# A nanobody against a nucleotidyltransferase from *Paracoccus*: side chains at the interface

## The surface covered by the binder

The surface covered by the binder is a mostly helical face of the target, a nucleotidyltransferase from *Paracoccus*. A greasy patch of leucine and phenylalanine lies beside two glycines, and acidic residues border it. The sequence used may be a single domain of the protein.

Target sequence: MQSQTPSQALQYGRNLIRELAVRHRTVNPRVFGSVLTGRDRADSDLDVLVEPLPETTLFDLGGLQDALEEALGVRVDVKTPMDLPPHIRAEVLRQALPV

The binder is a nanobody, numbered here sequentially along its chain.

Starting nanobody: QVQLVESGGGSVQAGGSLRLSCAASGSISSFAVMAWFRQAPGKGREGVAVILGGRPYYDAVKGRFTISQDNAKNTLYLQMNSLKPEDTAMYYCAADRGGESYTSYGSYRNYDYWGQGTQVTVSS

Structure prediction before any mutation:
């Protein structure tokens, strides 16, 4: 296995994702996007949704993304609810599943 | 193409101050975002401060630093006060022309322009 898909990374990395989310002052890590439908490929992003705390900075969020990419070996896209386009936000929030 | 060159690094005792400068070869007003990142040996590159949309944002745990820019001198600054040994790192100036979401500029991967870095060493 030279590379892994977001689904494979999630399968083996759930505890790490939870730990890193806490270290970066975020809560409620969830996944959405192609990993939910099983249509993800090796070049797909792992789409991660987190809730920021009041003190959470953009460096916490960007740092979480960078740490997850390094640890999991896949592209990771970290979003907050407000980063989601308004027209799909409610649907994404409804569909997202806990890590 | 625009080049970024950092200066002002050096060795300082804990509790001291340094002011880093980042000179640009082209107009810095063409960048939507400018930032300082740092990297200690064996660690990843981490964000320090960013000016985005004319507003400064900082890593909350490091409230000892101030980012500013002087468009007339085409220079970005980082004022570093109350320095600690854990601030020892290579400090990098970074810039981007925009087009990413606000939270994306917390990640070093979203900056297209980088300086070569300037070393800051803080001894206890």
């Amino acid at each position: 296995m030279q590379s892994q898909t977001p689904s494979q990374a999630l399968q083996y990395g759930r505890n790490l994702i939870r730990e890193l989310a806490v270290r970066h002052r975020t809560v409620n890590p969830r996944v959405f996007g192609s990993v939910l439908t099983g249509r993800d490929r090796a070049d797909s992003d792992l789409d991660v949704l987190v809730e920021p705390l009041p003190e959470t900075t953009l460096f916490d969020l960007g740092g979480l993304q960078d740490a997850l990419e390094e640890a999991l070996g896949v592209r990771v896209d970290v979003k907050t609810p407000m980063d989601l386009p308004p027209h799909i936000r409610a649907e994404v929030l409804r569909q997202a599943l806990p890590v | 193409q625009v080049q970024l060159v950092e200066s002002g690094g050096g060795s300082v005792q804990a509790g001291g101050s340094l002011r880093l400068s980042c000179a640009a070869s082209g107009s810095i007003s063409s960048f939507a975002v400018m930032a300082w990142f740092r990297q200690a040996p064996g660690k990843g590159r981490e964000g320090v401060a960013v000016i985005l949309g004319g507003r400064p944002y900082y890593d909350a745990v490091k409230g000892r630093f101030t980012i500013s820019q002087d468009n007339a001198k085409n220079t970005l600054y980082l004022q570093m006060n109350s320095l600690k040994p854990e601030d020892t790192a290579m400090y990098y100036c970074a810039a981007d022309r925009g087009g990413e979401s606000y939270t994306s500029y917390g990640s070093y991967r979203n900056y297209d322009y980088w300086g070569q870095g300037t070393q800051v060493t803080v001894s206890s």

In the starting model, Val50 and Tyr57 of CDR2 lay against the target's Leu58, and Val50 also met Phe59. Asp59 formed a salt bridge with the target's Arg25. From CDR3, Tyr102 covered Leu58, Thr103 reached Leu61 and Asp83, Ser107 and Tyr108 met Gly62 and Asp66 respectively, and Arg109 paired with Asp66 and Glu69. Structures and binding outcomes alike were computed by a model, not measured, so whether any variant really binds is unknown.

## CDR2 over Leu58 and Phe59, and the CDR3 tip

The first variant combined V50Y and Y57W in CDR2 with Y105D and Y108S in CDR3. By the model, it was much less likely to bind than the starting design, which stayed the reference. Val50 and Tyr57 had rested on the target's Leu58, Tyr105 had grazed Leu58 and Phe59, and Tyr108 had lain against Asp66. The variant's placement was too uncertain for its new contacts to be read. Aspartate at 105 may have been one burden, since it brings a charge to a greasy patch, but the four mutations cannot be separated.

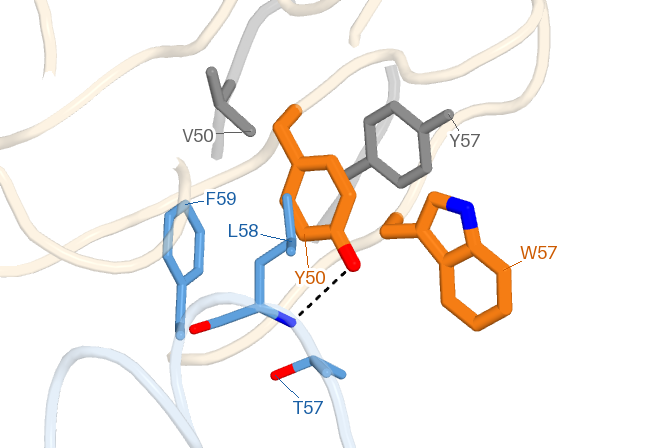
Close-up of V50Y and Y57W with the target's Thr57, Leu58 and Phe59; the old side chain is gray, the new one orange and the target's residues blue. Here and below, any dashes link polar atoms that lie close in one sampled model; some don't hold up in repeat predictions, and the text doesn't count them.

The next variant carried G106N and Y108R, both in CDR3. The predicted effect was strongly negative, and the reference was kept. Gly106 had lightly touched the target's Leu58, Phe59, Gly62 and Gly63, while Tyr108 had sat against Asp66. Arginine could in principle pair with that aspartate, yet the model gave no reliable placement in which to see it. The contacts therefore do not explain the result.

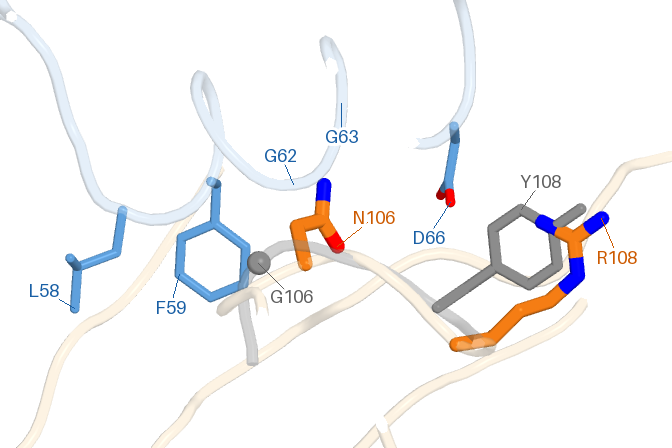
Close-up of G106N and Y108R with the target's Leu58, Phe59, Gly62, Gly63 and Asp66.

Y57W and Y58W in CDR2 were then joined by S101T and G106R in CDR3. This variant, too, was far less likely to bind than the reference, by the model, and was set aside. Tyr57 had covered the target's Leu58, Tyr58 had brushed Thr57 and Phe59, and Ser101 had held no steady contact. With the new pose unresolved, replacement contacts could not be assigned. Arginine is much larger than glycine, so crowding at position 106 is a plausible contributor.

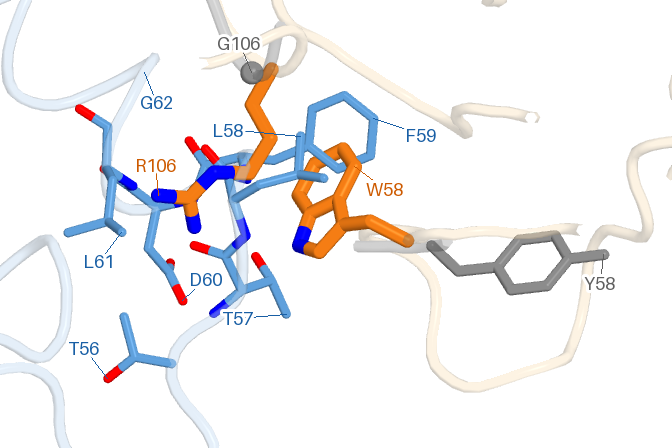
Close-up of G106R and Y58W, the variant laid onto the earlier design's pose, with the target's Thr56, Thr57, Leu58, Phe59, Asp60, Leu61 and Gly62.

Y58D was modelled as a single mutation in CDR2. The predicted effect was neutral, with binding about as likely as before, and the reference did not change. Tyr58 had only skimmed the target's Thr57 and Phe59; Asp58 made no lasting contact, while the binder's Ala60 came to rest on Phe59. The small stake that Tyr58 held in the interface probably explains why its loss mattered so little.

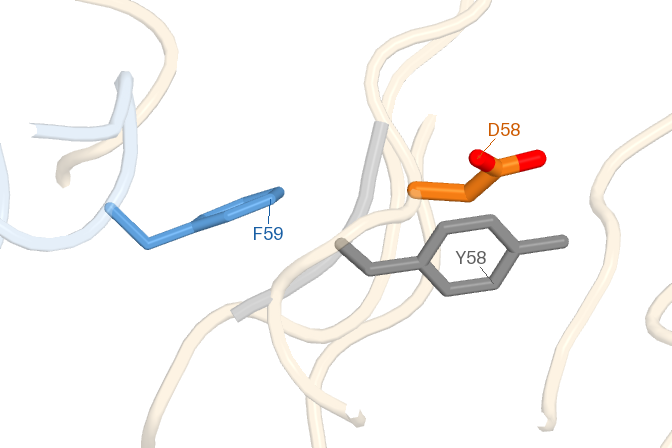
Close-up of Y58D with the target's Phe59.

Another variant combined Y58F in CDR2 with Y105H, G106L and Y108R in CDR3. Its predicted effect was strongly negative, leaving the reference in place. The original residues had touched Phe59 from position 58, Leu58 and Phe59 from 105, the Leu58 to Gly63 stretch from 106, and Asp66 from 108. None of the substitutes could be placed with confidence. Leucine at 106 is greasy like its surroundings but bulkier than glycine, so size may again have counted against it.

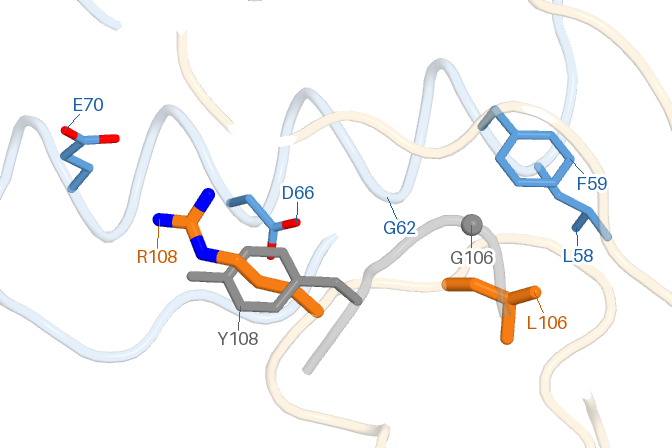
Close-up of G106L and Y108R with the target's Leu58, Phe59, Gly62, Asp66 and Glu70.

V50L in CDR2 was next combined with T103Y, Y105M and G106K in CDR3. By the model, this variant was much less likely to bind, and the reference stood. Val50 had met the target's Leu58 and Phe59, and Thr103 had leaned on Leu61 and Asp83 while hydrogen-bonding to Asp83. Tyr105 and Gly106 had made lighter contacts around Leu58 and Phe59. The new arrangement was unresolved. Tyrosine is far larger than threonine and may have fitted poorly at 103, though its three companions leave that open.

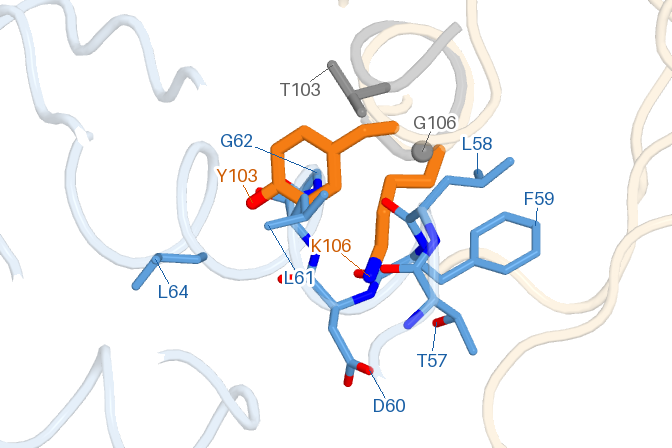
Close-up of T103Y and G106K, the variant laid onto the earlier design's pose, with the target's Thr57, Leu58, Phe59, Asp60, Leu61, Gly62 and Leu64.

## Around Asp66, Leu61 and Asp83

Y58S in CDR2 and Y108I in CDR3 were introduced together. The variant was more likely to bind than the reference, by the model, and became the new reference. Ser58 settled against the target's Phe59. Ile108 still lay against Asp66 and now hydrogen-bonded to it through its own backbone. Nearby, Pro56 reached Leu58 and Ser107 gained a hydrogen bond to Gln65. Against this, Val50 and Tyr57 lost Leu58, and Arg109 exchanged its salt bridge with Asp66 for a place near the like-charged Arg75. With gains and losses so mixed, the contacts do not single out a cause or show which mutation helped.

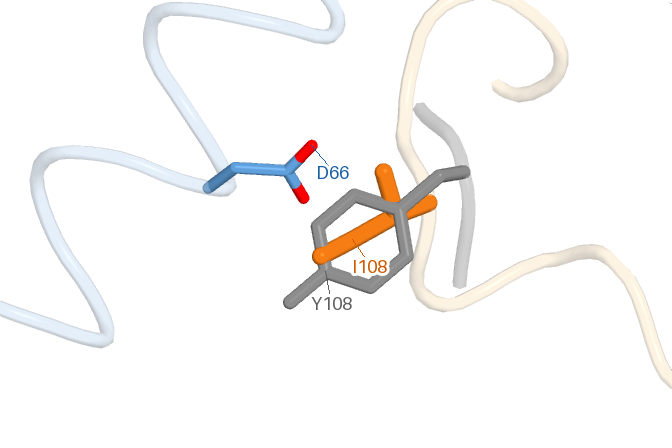
Close-up of Y108I with the target's Asp66.

Y102L, in CDR3, was modelled alone. It made no appreciable difference to predicted binding, and the reference was retained. Tyr102 had rested on the target's Leu58, whereas Leu102 only skimmed it. Both side chains can offer a nonpolar surface to a leucine, which may be why the exchange was tolerated.

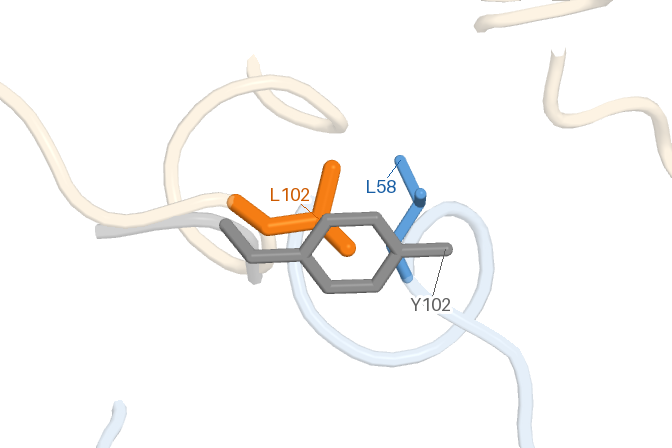
Close-up of Y102L with the target's Leu58.

The following variant joined S58Q in CDR2 to T103H, G106S and S107P in CDR3. The predicted effect was strongly negative, and the mutations were not carried forward. Ser58 had touched the target's Phe59, Thr103 had bonded to Asp83, and Ser107 had bonded to Gln65 and Asp66 while resting on Gly62. The variant's contacts could not be read reliably. Proline lacks the hydroxyl that serine can use for hydrogen bonding, a likely handicap at 107, but one that cannot be isolated here.

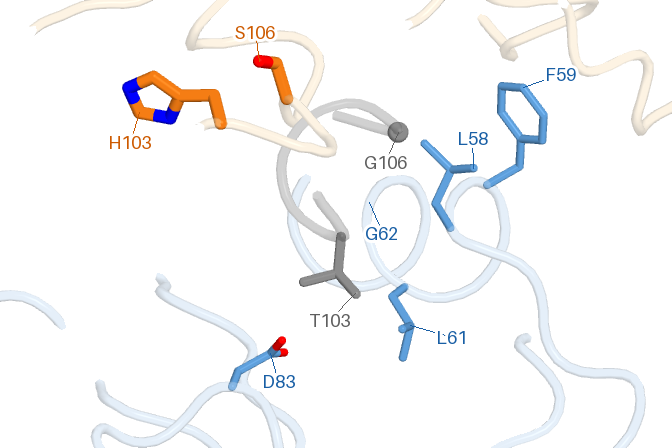
Close-up of T103H and G106S, the variant laid onto the earlier design's pose, with the target's Leu58, Phe59, Leu61, Gly62 and Asp83.

T103I and I108L were paired in CDR3. By the model, the variant was less likely to bind than the reference, which was kept. Leu108 preserved both the contact and the backbone hydrogen bond to the target's Asp66. Ile103 gave up the hydrogen bond to Asp83 but spread over Leu61, Val78, Lys79 and Asp83, and Ser58 lost Phe59. The larger side chain at 103 may have been unfavorable despite its wider contact, although I108L was present too.

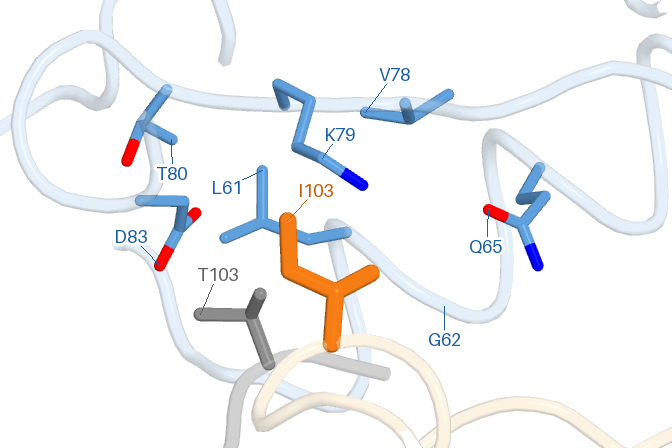
Close-up of T103I with the target's Leu61, Gly62, Gln65, Val78, Lys79, Thr80 and Asp83.

## Leu102 and Ala103, and the polar edge at 109

V33A in CDR1, P56D in CDR2, and Y102L and T103A in CDR3 were combined. The predicted effect was positive, and this variant became the reference. Asp56 lay on the target's Thr57 and Leu58, and its side chain hydrogen-bonded to the backbone of Leu58. Leu102 met Leu58, Leu61 and Asp83, with its own backbone hydrogen-bonding to Asp83, while Ala103 fitted against Leu61 and Val78. Phe37 and Leu52 gained Phe59 and Leu58, respectively; Ser58 lost Phe59. Residue 33 had no steady contact before or after. Small, nonpolar alanine may suit its greasy neighbors, but the gain belongs to the set. Y102L alone had been neutral.

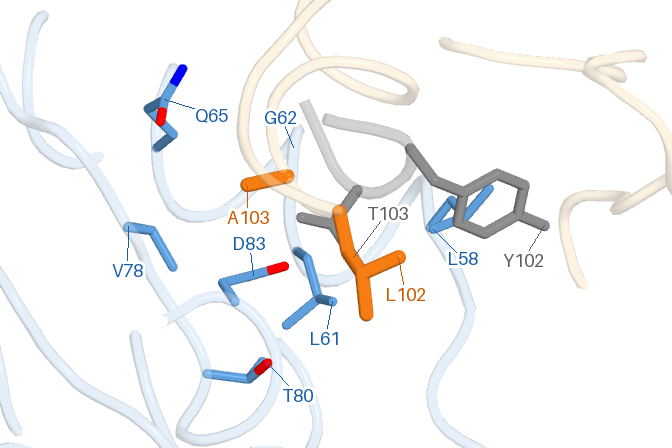
Close-up of T103A and Y102L with the target's Leu58, Leu61, Gly62, Gln65, Val78, Thr80 and Asp83.

L52F in CDR2 was modelled with L102N, G106F and R109Q in CDR3. This variant was much less likely to bind, by the model, and the reference remained. Leu52 and Leu102 had both covered the target's Leu58. Arg109 had bonded to Gln65 and the backbone of Val76 and formed salt bridges with Glu69 and Asp77, although it also sat near Arg75. No new contact could be assigned. Polar asparagine is probably a poor match for the leucines once covered by Leu102, though the other changes may have contributed.

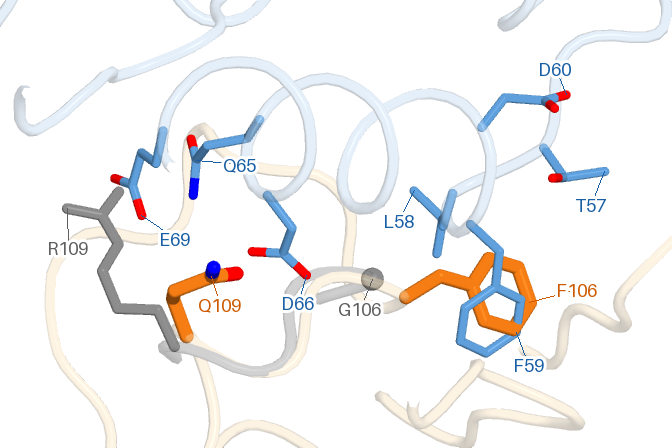
Close-up of R109Q and G106F, the variant laid onto the earlier design's pose, with the target's Thr57, Leu58, Phe59, Asp60, Gln65, Asp66 and Glu69.

R109N was a single mutation near the end of CDR3. The model judged the variant more likely to bind, and Asn109 entered the reference. Arg109's salt bridges with the target's Glu69 and Asp77 were gone, as was its proximity to Arg75. Asn109 instead lay against Asp66 and hydrogen-bonded to it. Elsewhere, Leu52 lost Leu58, Leu102 lost Leu61, and Ser107 lost its bond to Gln65. Removing a positive charge from beside Arg75 may have outweighed these losses.

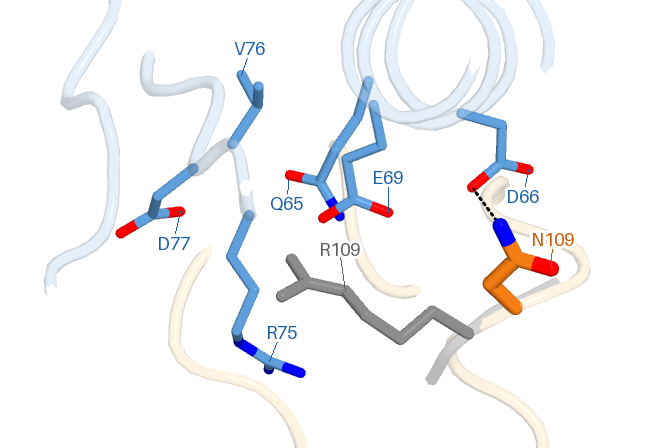
Close-up of R109N with the target's Gln65, Asp66, Glu69, Arg75, Val76 and Asp77.

L102Q and A103T, adjacent in CDR3, were combined. Predicted binding became far less likely, and the reference was unchanged. Gln102 merely skimmed the target's Leu58 and Asp83, without the backbone hydrogen bond to Asp83 that Leu102 had made. Thr103 gained a hydrogen bond to Asp83 but kept only Leu61 of Ala103's contacts with Leu61, Gln65 and Val78. Val50 also lost Leu58, and Ser101 its bond to the backbone of Val78. Greater polarity in this greasy region is a likely drawback, though the two mutations cannot be ranked.

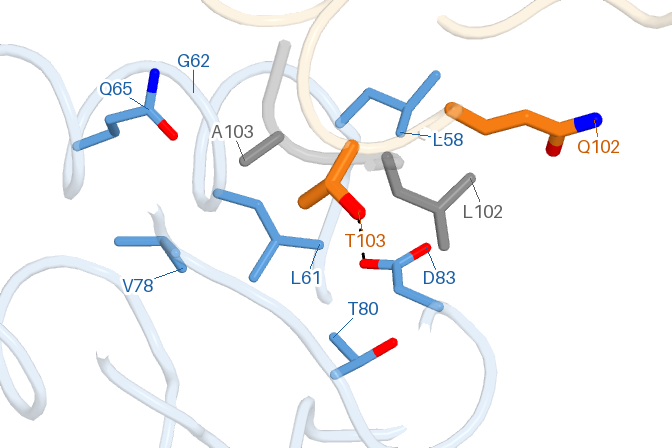
Close-up of A103T and L102Q with the target's Leu58, Leu61, Gly62, Gln65, Val78, Thr80 and Asp83.

## CDR2 support and the length of CDR3

L52Y in CDR2 was joined with R97S at the start of CDR3. The predicted effect was positive, and the pair was carried forward as the reference. Leu52 had only grazed the target's Leu58, while Tyr52 lay firmly against it. Position 97 had no steady target contact with either residue. Ser101 lost its hydrogen bond to the backbone of Val78, and Glu100 moved away from the like-charged Asp77. The broader aromatic surface of Tyr52 may have helped cover Leu58, but any contribution from R97S remains unresolved.

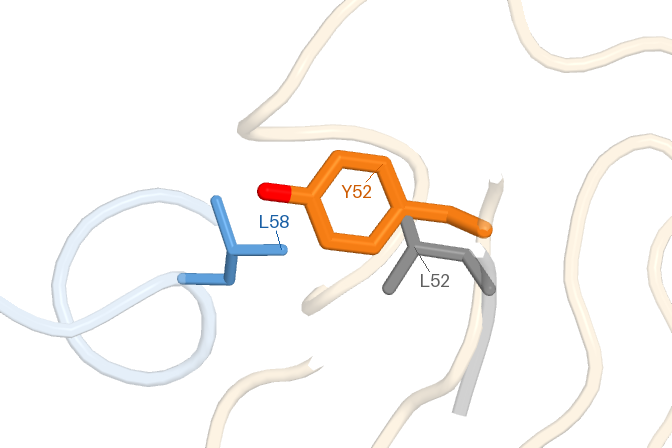
Close-up of L52Y with the target's Leu58.

D56Q and D59P in CDR2 were combined with S104G and N109G in CDR3. By the model, this variant was much less likely to bind than the reference and was not adopted. Gln56 kept Leu58 and the hydrogen bond to its backbone, but lost Thr57. Pro59 only brushed the target's Arg25, where Asp59 had formed a salt bridge. Gly104 lost a slight touch on Gln65, and Gly109 kept only a backbone hydrogen bond to Asp66. Proline has no charge to pair with Arg25, a plausible part of the loss.

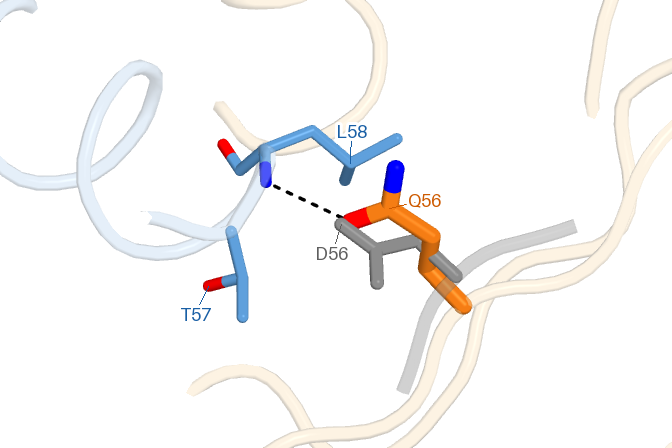
Close-up of D56Q with the target's Thr57 and Leu58.

The next variant placed G106W, S107H, I108N and N110H together in CDR3. The predicted effect was strongly negative, so the reference persisted. Ser107 had rested on the target's Gly62 and bonded to Asp66, Ile108 had bonded to Asp66 through its backbone, and Asn110 had bonded to Gln65. The model could not place the replacements dependably. Tryptophan is the bulkiest possible exchange for Gly106 and may have crowded the site, but it was one change among four.

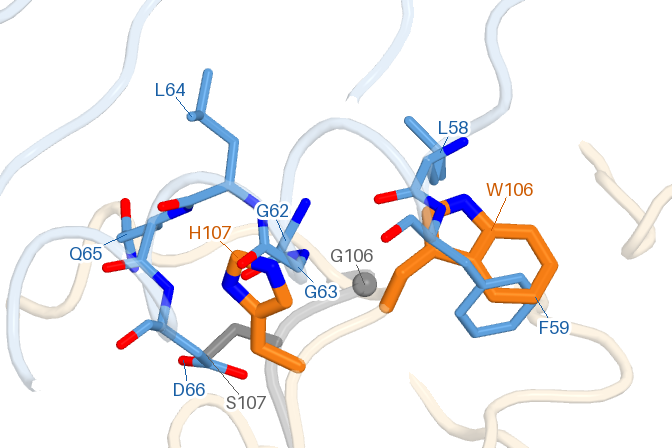
Close-up of G106W and S107H, the variant laid onto the earlier design's pose, with the target's Leu58, Phe59, Gly62, Gly63, Leu64, Gln65 and Asp66.

S58Y in CDR2 was combined with S101N, L102W and A103H in CDR3. The variant was far less likely to bind, by the model, and the reference was retained. Tyr58 grazed the target's Phe59 much as Ser58 had. Asn101 lost Lys79, and Trp102 kept Leu58 and Asp83 but not the backbone hydrogen bond. His103 exchanged Leu61, Gln65 and Val78 for a hydrogen bond to Asp77 and contact with Asp83. Val50, Asn109 and Asn110 also lost contacts. Histidine's size and polarity probably suited Ala103's greasy surroundings poorly, though the effects remain combined.

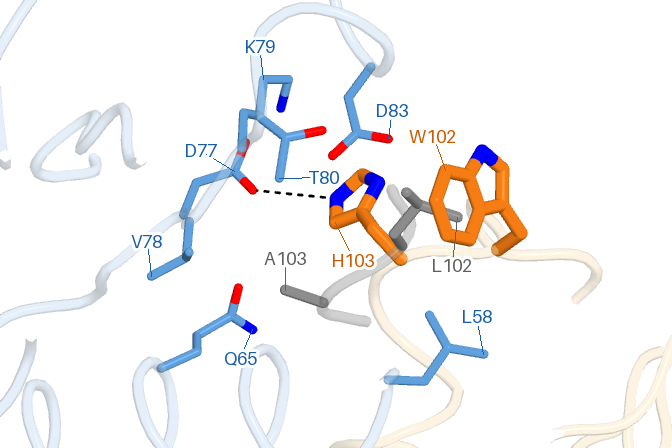
Close-up of A103H and L102W with the target's Leu58, Gln65, Asp77, Val78, Lys79, Thr80 and Asp83.

## The final interface

The best design overall was therefore the L52Y and R97S variant, with the mutations accumulated before it. By the model, it was far more likely to bind than the starting nanobody, and its interface was predicted with confidence.

Final nanobody: QVQLVESGGGSVQAGGSLRLSCAASGSISSFAAMAWFRQAPGKGREGVAVIYGGRDYSDAVKGRFTISQDNAKNTLYLQMNSLKPEDTAMYYCAADSGGESLASYGSINNYDYWGQGTQVTVSS

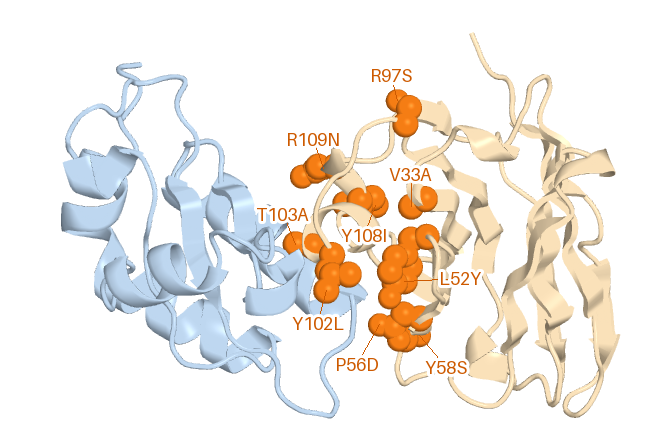
The whole final complex, with the target pale blue, the binder pale orange and the side chains that differ from the start shown as orange spheres.

## What this target wants from a binder

The predictions favor a nonpolar cover over the target's Leu58 and Phe59, supplied by Val50, Tyr52, Leu102 and Tyr105, with Phe37 on Phe59. At 102, leucine matched tyrosine when tested alone, whereas asparagine, glutamine and tryptophan appeared only in much weaker combinations. Position 103 favors small, nonpolar alanine against Leu61 and Val78; larger or more polar choices fared worse, always in company.

Around this core, the predictions favor polar residues with specific partners: Asp56 for the backbone of Leu58, Asp59 for Arg25, Ser107 and Asn109 for Asp66, and Asn110 for Gln65. The clearest evidence is at 109, where asparagine improved on arginine as a single change. Ile108 contributes a backbone hydrogen bond to Asp66, and arginine there never fared well, despite the nearby acid.

Gly106 is best left alone: every replacement, small or large, polar or greasy, coincided with a much poorer prediction, though never in isolation. Position 58 is more forgiving, since aspartate alone was neutral and serine belonged to an improved pair. The predictions thus favor keeping the greasy center compact, matching charges at its edge, and avoiding bulk where CDR3 passes the target's glycines.